The target is heme oxygenase from Halomonas: MSPPTPPLARQLRDATRDAHRALDRHPALQCLLAPTLTREAYGASLLALYPAHAELENRILREIARLGLRLRVPRRLPRLIDDLGSLGLTPRTLASQAATSSASPAILAGELYVLEGSRLGGQMIGGRLRRTLGSGAPHTFFCLEMAPEEWPRRLLELEALCPPGERGAAVAGARAAFDRFREQLDRRFPG

The starting design is a 64-residue minibinder: MTLKEILDAFLAEVKGSPPSEFEKISDKYQEMVVDKFRGGKFSGDQLMELAKVFTKAKKANEAQ

Modelled complex:
């Protein structure tokens, strides 16, 4: 029997269910799971994911550093860049003019929930890619595995970041992160 | 099959098999989950829950 989900994580999951489902159904993610996945479609999906993922990961790491937090968040952006490079693709340069705004620890907790949740869910995508692409294409972005104790520990860390009275801000941060992914996928994936 | 039925079947088959069969069994059940997710039967939240179970079982098998 799994231990109960902490209160903040339960609220984040429930409050983002629709946004998560919209991403689940997006053609850019669905194509990654197709048995007929081509290298072209795979590359198109990774290119479409890059702007939102890079923005979110970079912002979270900057805010962790700015706030002096002792959170270990593994970097997947270098893996994404490497996978694209192995496919002969160069991601669009993210202009450094992207607004750098201070986030509260509560907003950060919501954003981190989305980033790390994508790593956990992405493992199933990585497994499918191994079985469809095999050794023919690198697929390291989706294969940064999460140890069994990592996700429960992460959820406790999010709980500690967010005062109970500020869970609304955490929800807003998580929803904004999901919406940003959907917006960028809509804009950049040709399907 | 429901999420619980898939999980119960996966864990039962792993328990009743030699450790050397783990990857084949895990791949079989992971493919079932992915197919249900593609078909809209499973959500991303359910995919995350199943990923936890598959990873935990993998680590337990490696510890033998």
């Amino acid at each position: 029997m799994s231990p109960p989900t902490p209160p903040l994580a339960r609220q984040l999951r429930d409050a983002t269910r629709d946004a998560h489902r919209a991403l689940d159904r997006h053609p850019a993610l669905q194509c990654l799971l197709a048995p007929t996945l081509t290298r072209e479609a795979y590359g198109a999906s990774l290119l479409a994911l890059y702007p939102a993922h890079a923005e979110l990961e970079n912002r979270i790491l900057r805010e962790i550093a700015r706030l002096g937090l002792r959170l270990r968040v593994p970097r997947r952006l270098p893996r994404l860049i490497d996978d694209l490079g192995s496919l002969g693709l160069t991601p669009r340069t993210l202009a450094s003019q992207a607004a750098t705004s201070s986030a509260s620890p509560a907003i950060l907790a919501g954003e981190l929930y989305v980033l790390e949740g994508s790593r956990l869910g992405g493992q199933m995508i990585g497994g499918r890619l191994r079985r469809t692409l095999g050794s023919g294409a690198p697929h390291t972005f989706f294969c940064l595995e999460m140890a069994p104790e990592e996700w429960p520990r992460r959820l406790l860390e999010l709980e500690a970041l967010c005062p109970p009275g500020e869970r609304g801000a955490a929800v807003a941060g998580a929803r904004a992160a999901f919406d940003r992914f959907r917006e960028q996928l809509d804009r950049r994936f040709p399907g | 099959m429901t999420l619980k039925e898939i999980l119960d079947a996966f864990l039962a088959e792993v328990k009743g098999s030699p450790p050397s069969e783990f990857e084949k069994i895990s791949d079989k059940y992971q493919e079932m989950v992915v197919d249900k997710f593609r078909g809209g039967k499973f959500s991303g939240d359910q995919l995350m829950e199943l990923a936890k179970v598959f990873t935990k079982a993998k680590k337990a098998n490696e510890a033998q």

The site is mostly helical. Target Leu120 and Met124 form a hydrophobic centre, flanked by Arg128, Arg130 and Arg131, a patch around Asp24 and Leu33, and a loop carrying Glu145 and Pro148. The binder lays its second helix along the arginines and runs its third from Asp24 to that loop. All structures and binding outcomes here are computed, not measured. Each candidate is built on the parent sequence, meaning the best design so far.

## Candidate 1: G44H

The prediction for G44H is strongly unfavorable. Binder Gly44, early in helix 3, hydrogen-bonds through its backbone to target Asp24. The variant has no reliable pose, but such a close approach probably leaves little room for an imidazole ring. Glycine stays.

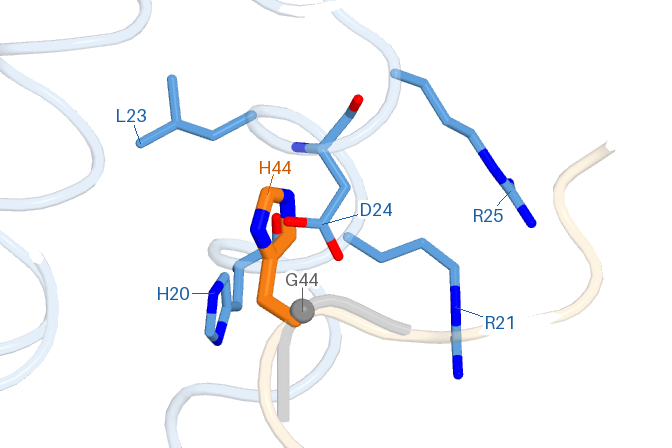
G44H laid onto the parent's pose near target His20 and Asp24, with the old side chain gray, the new one orange and target residues blue. Throughout, dashed lines are the polar contacts of just the one model drawn; some don't hold up in repeat predictions, and the text doesn't count them.

## Candidate 2: V34I

If V34I is introduced, binding is expected to stay about the same. Valine and isoleucine at this helix 2 position both rest against target Leu33 and Arg128, so the extra carbon finds no new partner. Binder Arg38 also comes close to the like-charged target Arg128. The change is not kept.

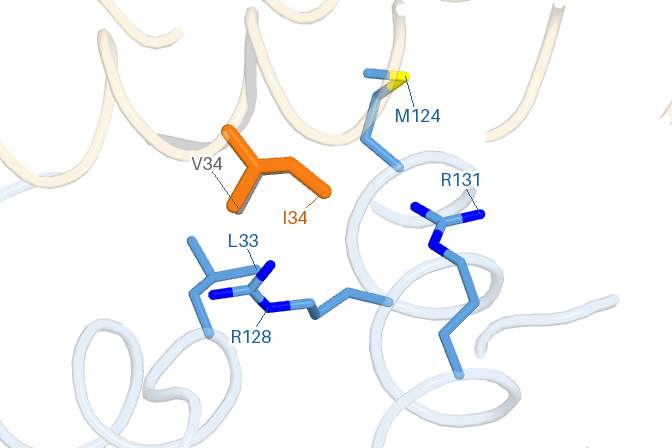
V34I beside target Leu33, Met124 and Arg128.

## Candidate 3: R38A

What R38A produces is tighter predicted binding. In helix 2, binder Arg38 lies against target Leu33 and Ala34, whereas alanine touches only Leu33. Elsewhere, binder Val34 picks up target Met124 and binder Ala51 picks up target Gln123, while binder Asp45 loses its hydrogen bond to target His20. The benefit may come from removing a positive charge near an arginine-rich surface. R38A enters the parent sequence.

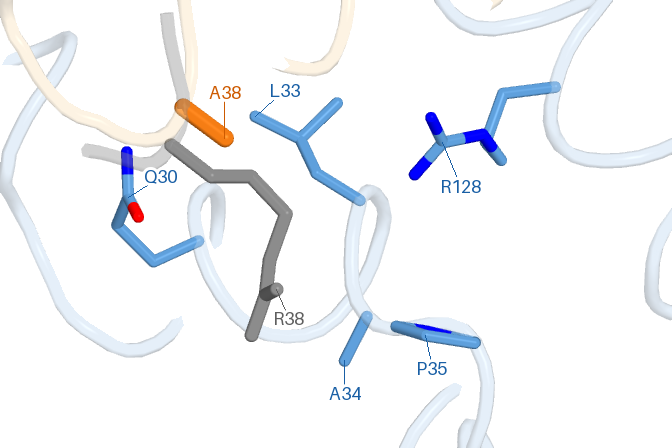
R38A with target Leu33, Ala34 and Arg128.

## Candidate 4: E31K/L47F

Versus the parent sequence, E31K/L47F is predicted to bind far worse. Binder Glu31, in helix 2, forms salt bridges with target Arg128 and Arg131, and binder Leu47, in helix 3, fits against target Gly121 and Met124. The variant cannot be placed with confidence. Lysine could repel the arginines and phenylalanine could crowd the target helix, but the effects cannot be separated. Both changes are dropped.

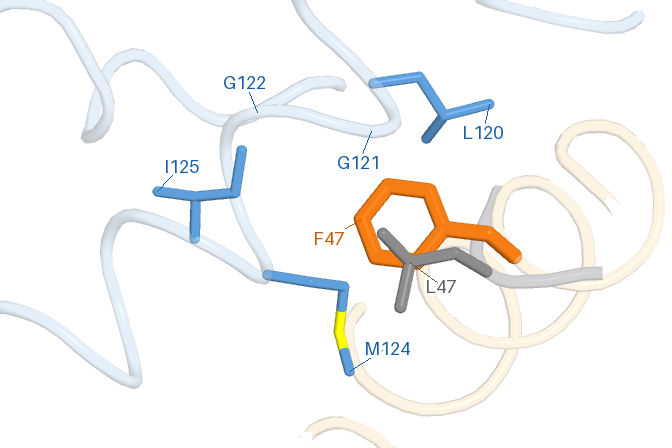
L47F laid onto the parent's pose near target Gly121 and Met124.

## Candidate 5: Q30R

For this target, Q30R is computed to be highly unfavorable. Binder Gln30 leans on target Met124 from helix 2, and with arginine there no dependable complex emerges. A longer, positive side chain may fit poorly so near target Arg131. The parent sequence stands.

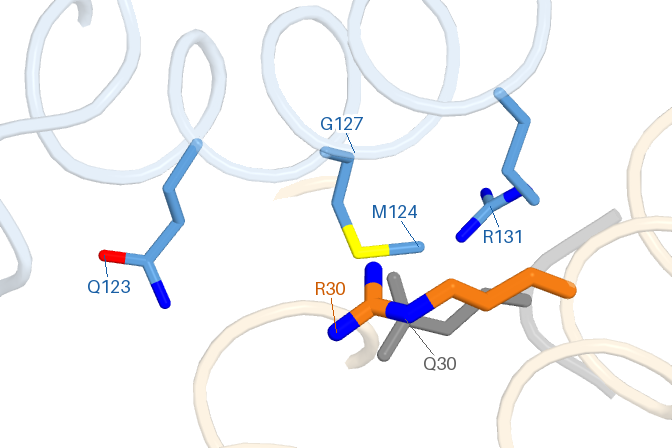
Q30R overlaid on the parent's pose beside target Met124, Gly127 and Arg131.

## Candidate 6: K58Y

With K58Y in the binder, binding is expected to weaken sharply. Binder Lys58, in helix 3, makes a salt bridge to Glu145 in the target loop. Tyrosine cannot supply that charge, which is a plausible cause, although the variant gives no trustworthy pose to inspect. Lysine is retained.

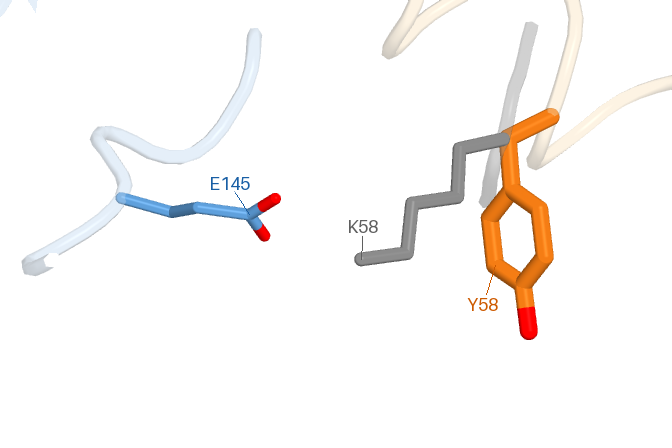
K58Y laid onto the parent's pose opposite target Glu145.

## Candidate 7: E31Q/M48I

E31Q/M48I produces much weaker predicted binding. Glutamine removes the charge that binder Glu31 offers target Arg128 and Arg131. In helix 3, the flexible binder Met48 lies across target Gly117, Leu120 and Trp151, a surface that a shorter, β-branched isoleucine may struggle to follow. The pose is uncertain and either change could be responsible, so the cause stays open. Neither is kept.

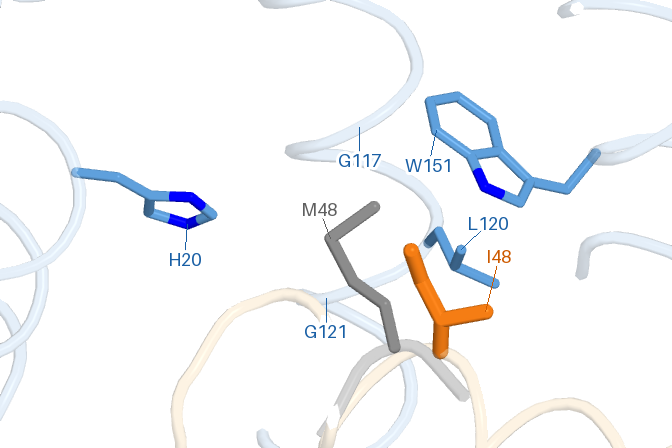
M48I among target Gly117, Leu120 and Trp151.

## Candidate 8: Q30F

Compared with the parent sequence, Q30F is modelled as binding far worse. An aromatic ring might seem a good partner for target Met124, which binder Gln30 touches, yet no convincing pose results. Since arginine and phenylalanine both fare badly, bulk is a likelier shared explanation than charge. Glutamine stays.

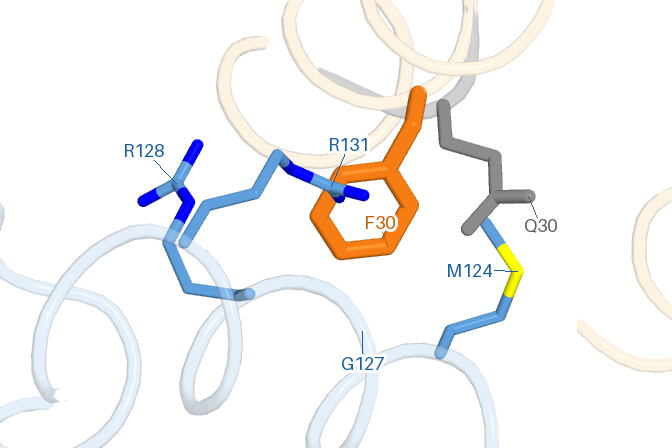
Q30F overlaid on the parent's pose near target Met124, Gly127 and Arg128.

## Candidate 9: E49T

E49T has essentially no predicted effect. Binder Glu49, in helix 3, hydrogen-bonds to target Ser2, while threonine makes no lasting contact. A bond to the target's presumably mobile N-terminus seems to be worth little. The parent sequence is unchanged.

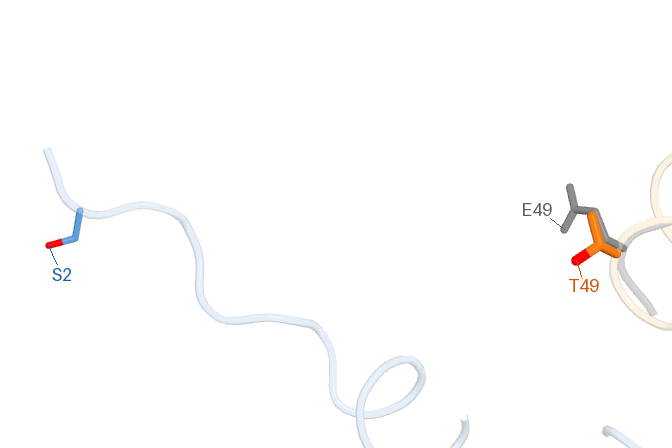
E49T with target Ser2.

## Candidate 10: G40D

If G40D is introduced, predicted binding weakens. Binder Gly40, in the loop between helices 2 and 3, has no regular target partner. Aspartate gains a salt bridge to target Arg21, while binder Thr55 gains target Ala147 and binder Ala51 loses target Gln123. These contacts do not readily explain the decline; perhaps the turn needs glycine's backbone freedom. The change is dropped.

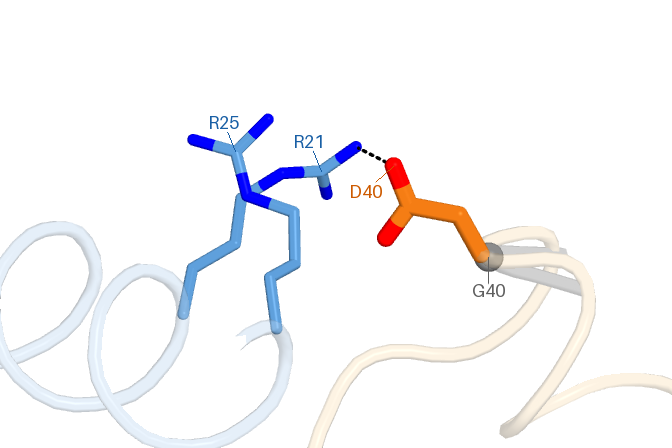
G40D near target Arg21 and Arg25.

## Candidate 11: A38T/G44H

What A38T/G44H produces is far weaker computed binding. Threonine adds a branch where binder Ala38 meets target Leu33, and histidine again replaces the glycine bonded to target Asp24. No reliable pose is found. G44H was very damaging alone and could account for the result, so we learn little about threonine. Neither change is carried forward.

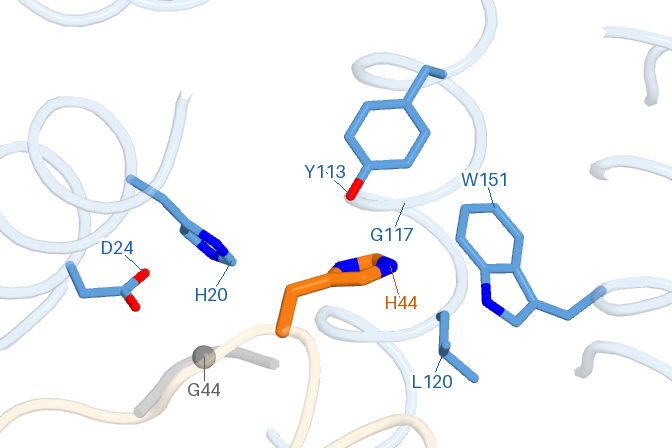
G44H with target His20, Asp24 and Tyr113.

## Candidate 12: G39A

Versus the parent sequence, G39A is predicted to bind better. Binder Gly39, at the end of helix 2, makes no persistent target contact. Alanine only grazes target Arg25, but the backbone of neighbouring binder Ala38 now hydrogen-bonds to that arginine. Alanine favors a helix more than glycine does, so it may steady this last turn for the bond. G39A joins R38A in the parent sequence.

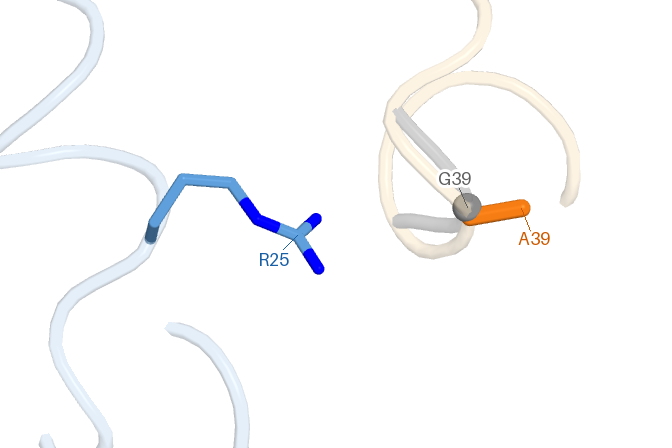
G39A beside target Arg25.

## Candidate 13: L50A/K59R

The prediction for L50A/K59R is favorable. Both positions lie in helix 3. In the parent sequence, binder Lys59 touches only target Pro148; arginine keeps that contact, adds target Ala147 and makes the salt bridge to target Glu145 that lysine had in the starting design. Binder Leu50 has no stable target contact, and alanine just brushes target Met124. The contacts point toward arginine, but neither change is tested alone. Both are carried forward.

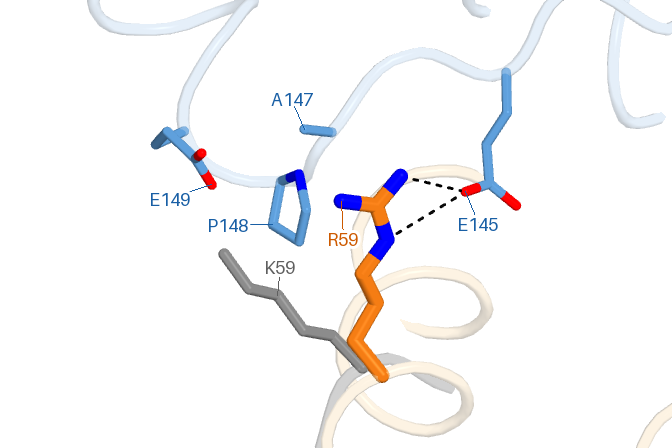
K59R with target Glu145, Ala147 and Pro148.

## Candidate 14: G44T

With G44T introduced, binding is expected to weaken. Like binder Gly44, threonine hydrogen-bonds to target Asp24, and it also presses against target His20. The penalty is milder than with histidine, which fits a tight spot where larger side chains cost more, even if they add contacts. Glycine is retained.

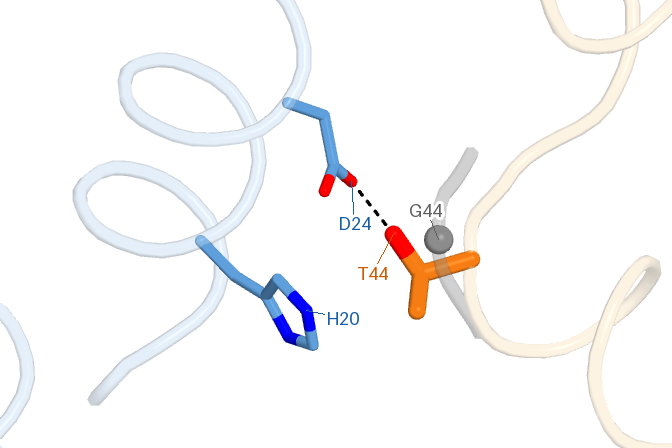
G44T beside target His20 and Asp24.

## Candidate 15: T55S

T55S leaves predicted binding about the same. Serine keeps the hydrogen bond from helix 3 to target Gln123 but gives up threonine's packing against target Glu145 and Pro148. Binder Arg59 switches its salt bridge from target Glu145 to Glu149 and leaves target Ala147. The hydroxyl may matter more here than the methyl. The change is not adopted.

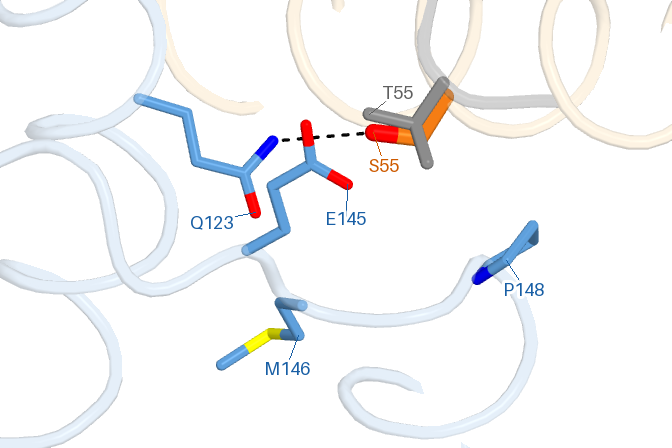
T55S with target Gln123, Glu145 and Pro148.

## The resulting design

The best design is candidate 13, which carries R38A/G39A/L50A/K59R and is predicted to bind far better than the start, with a confidently modelled interface.

Its sequence is: MTLKEILDAFLAEVKGSPPSEFEKISDKYQEMVVDKFAAGKFSGDQLMEAAKVFTKAKRANEAQ

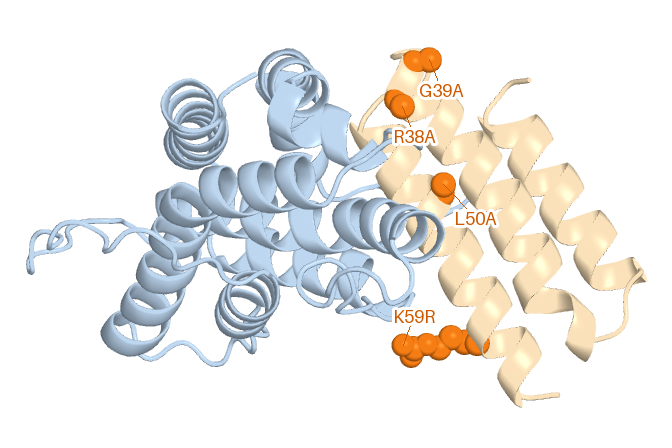
The final complex, with the target pale blue, the binder pale orange and side chains that differ from the start as orange spheres.

## What the target wants

The predictions favor a hydrophobic centre with matching charges on either side. Binder Val33, Val34, Leu47, Met48, Ala51 and Phe54 cover the surface around target Leu120 and Met124, and binder Phe37 rests on target Asp24 and Leu33. On helix 2, acidic Glu23, Asp27, Glu31 and Asp35 face the target's arginines. On helix 3, basic Lys58 and Arg59 pair with target Glu145, and a hydroxyl at binder position 55 serves target Gln123.

Around the binder's turn, the predictions prefer small residues: alanine at 38 and 39, glycine at 40 and 44. They tolerate isoleucine at 34, threonine at 49 and serine at 55. They argue against bulkier replacements for binder Gln30 and against tyrosine at 58, and, less certainly because those changes came in pairs, against disturbing binder Glu31, Leu47 or Met48.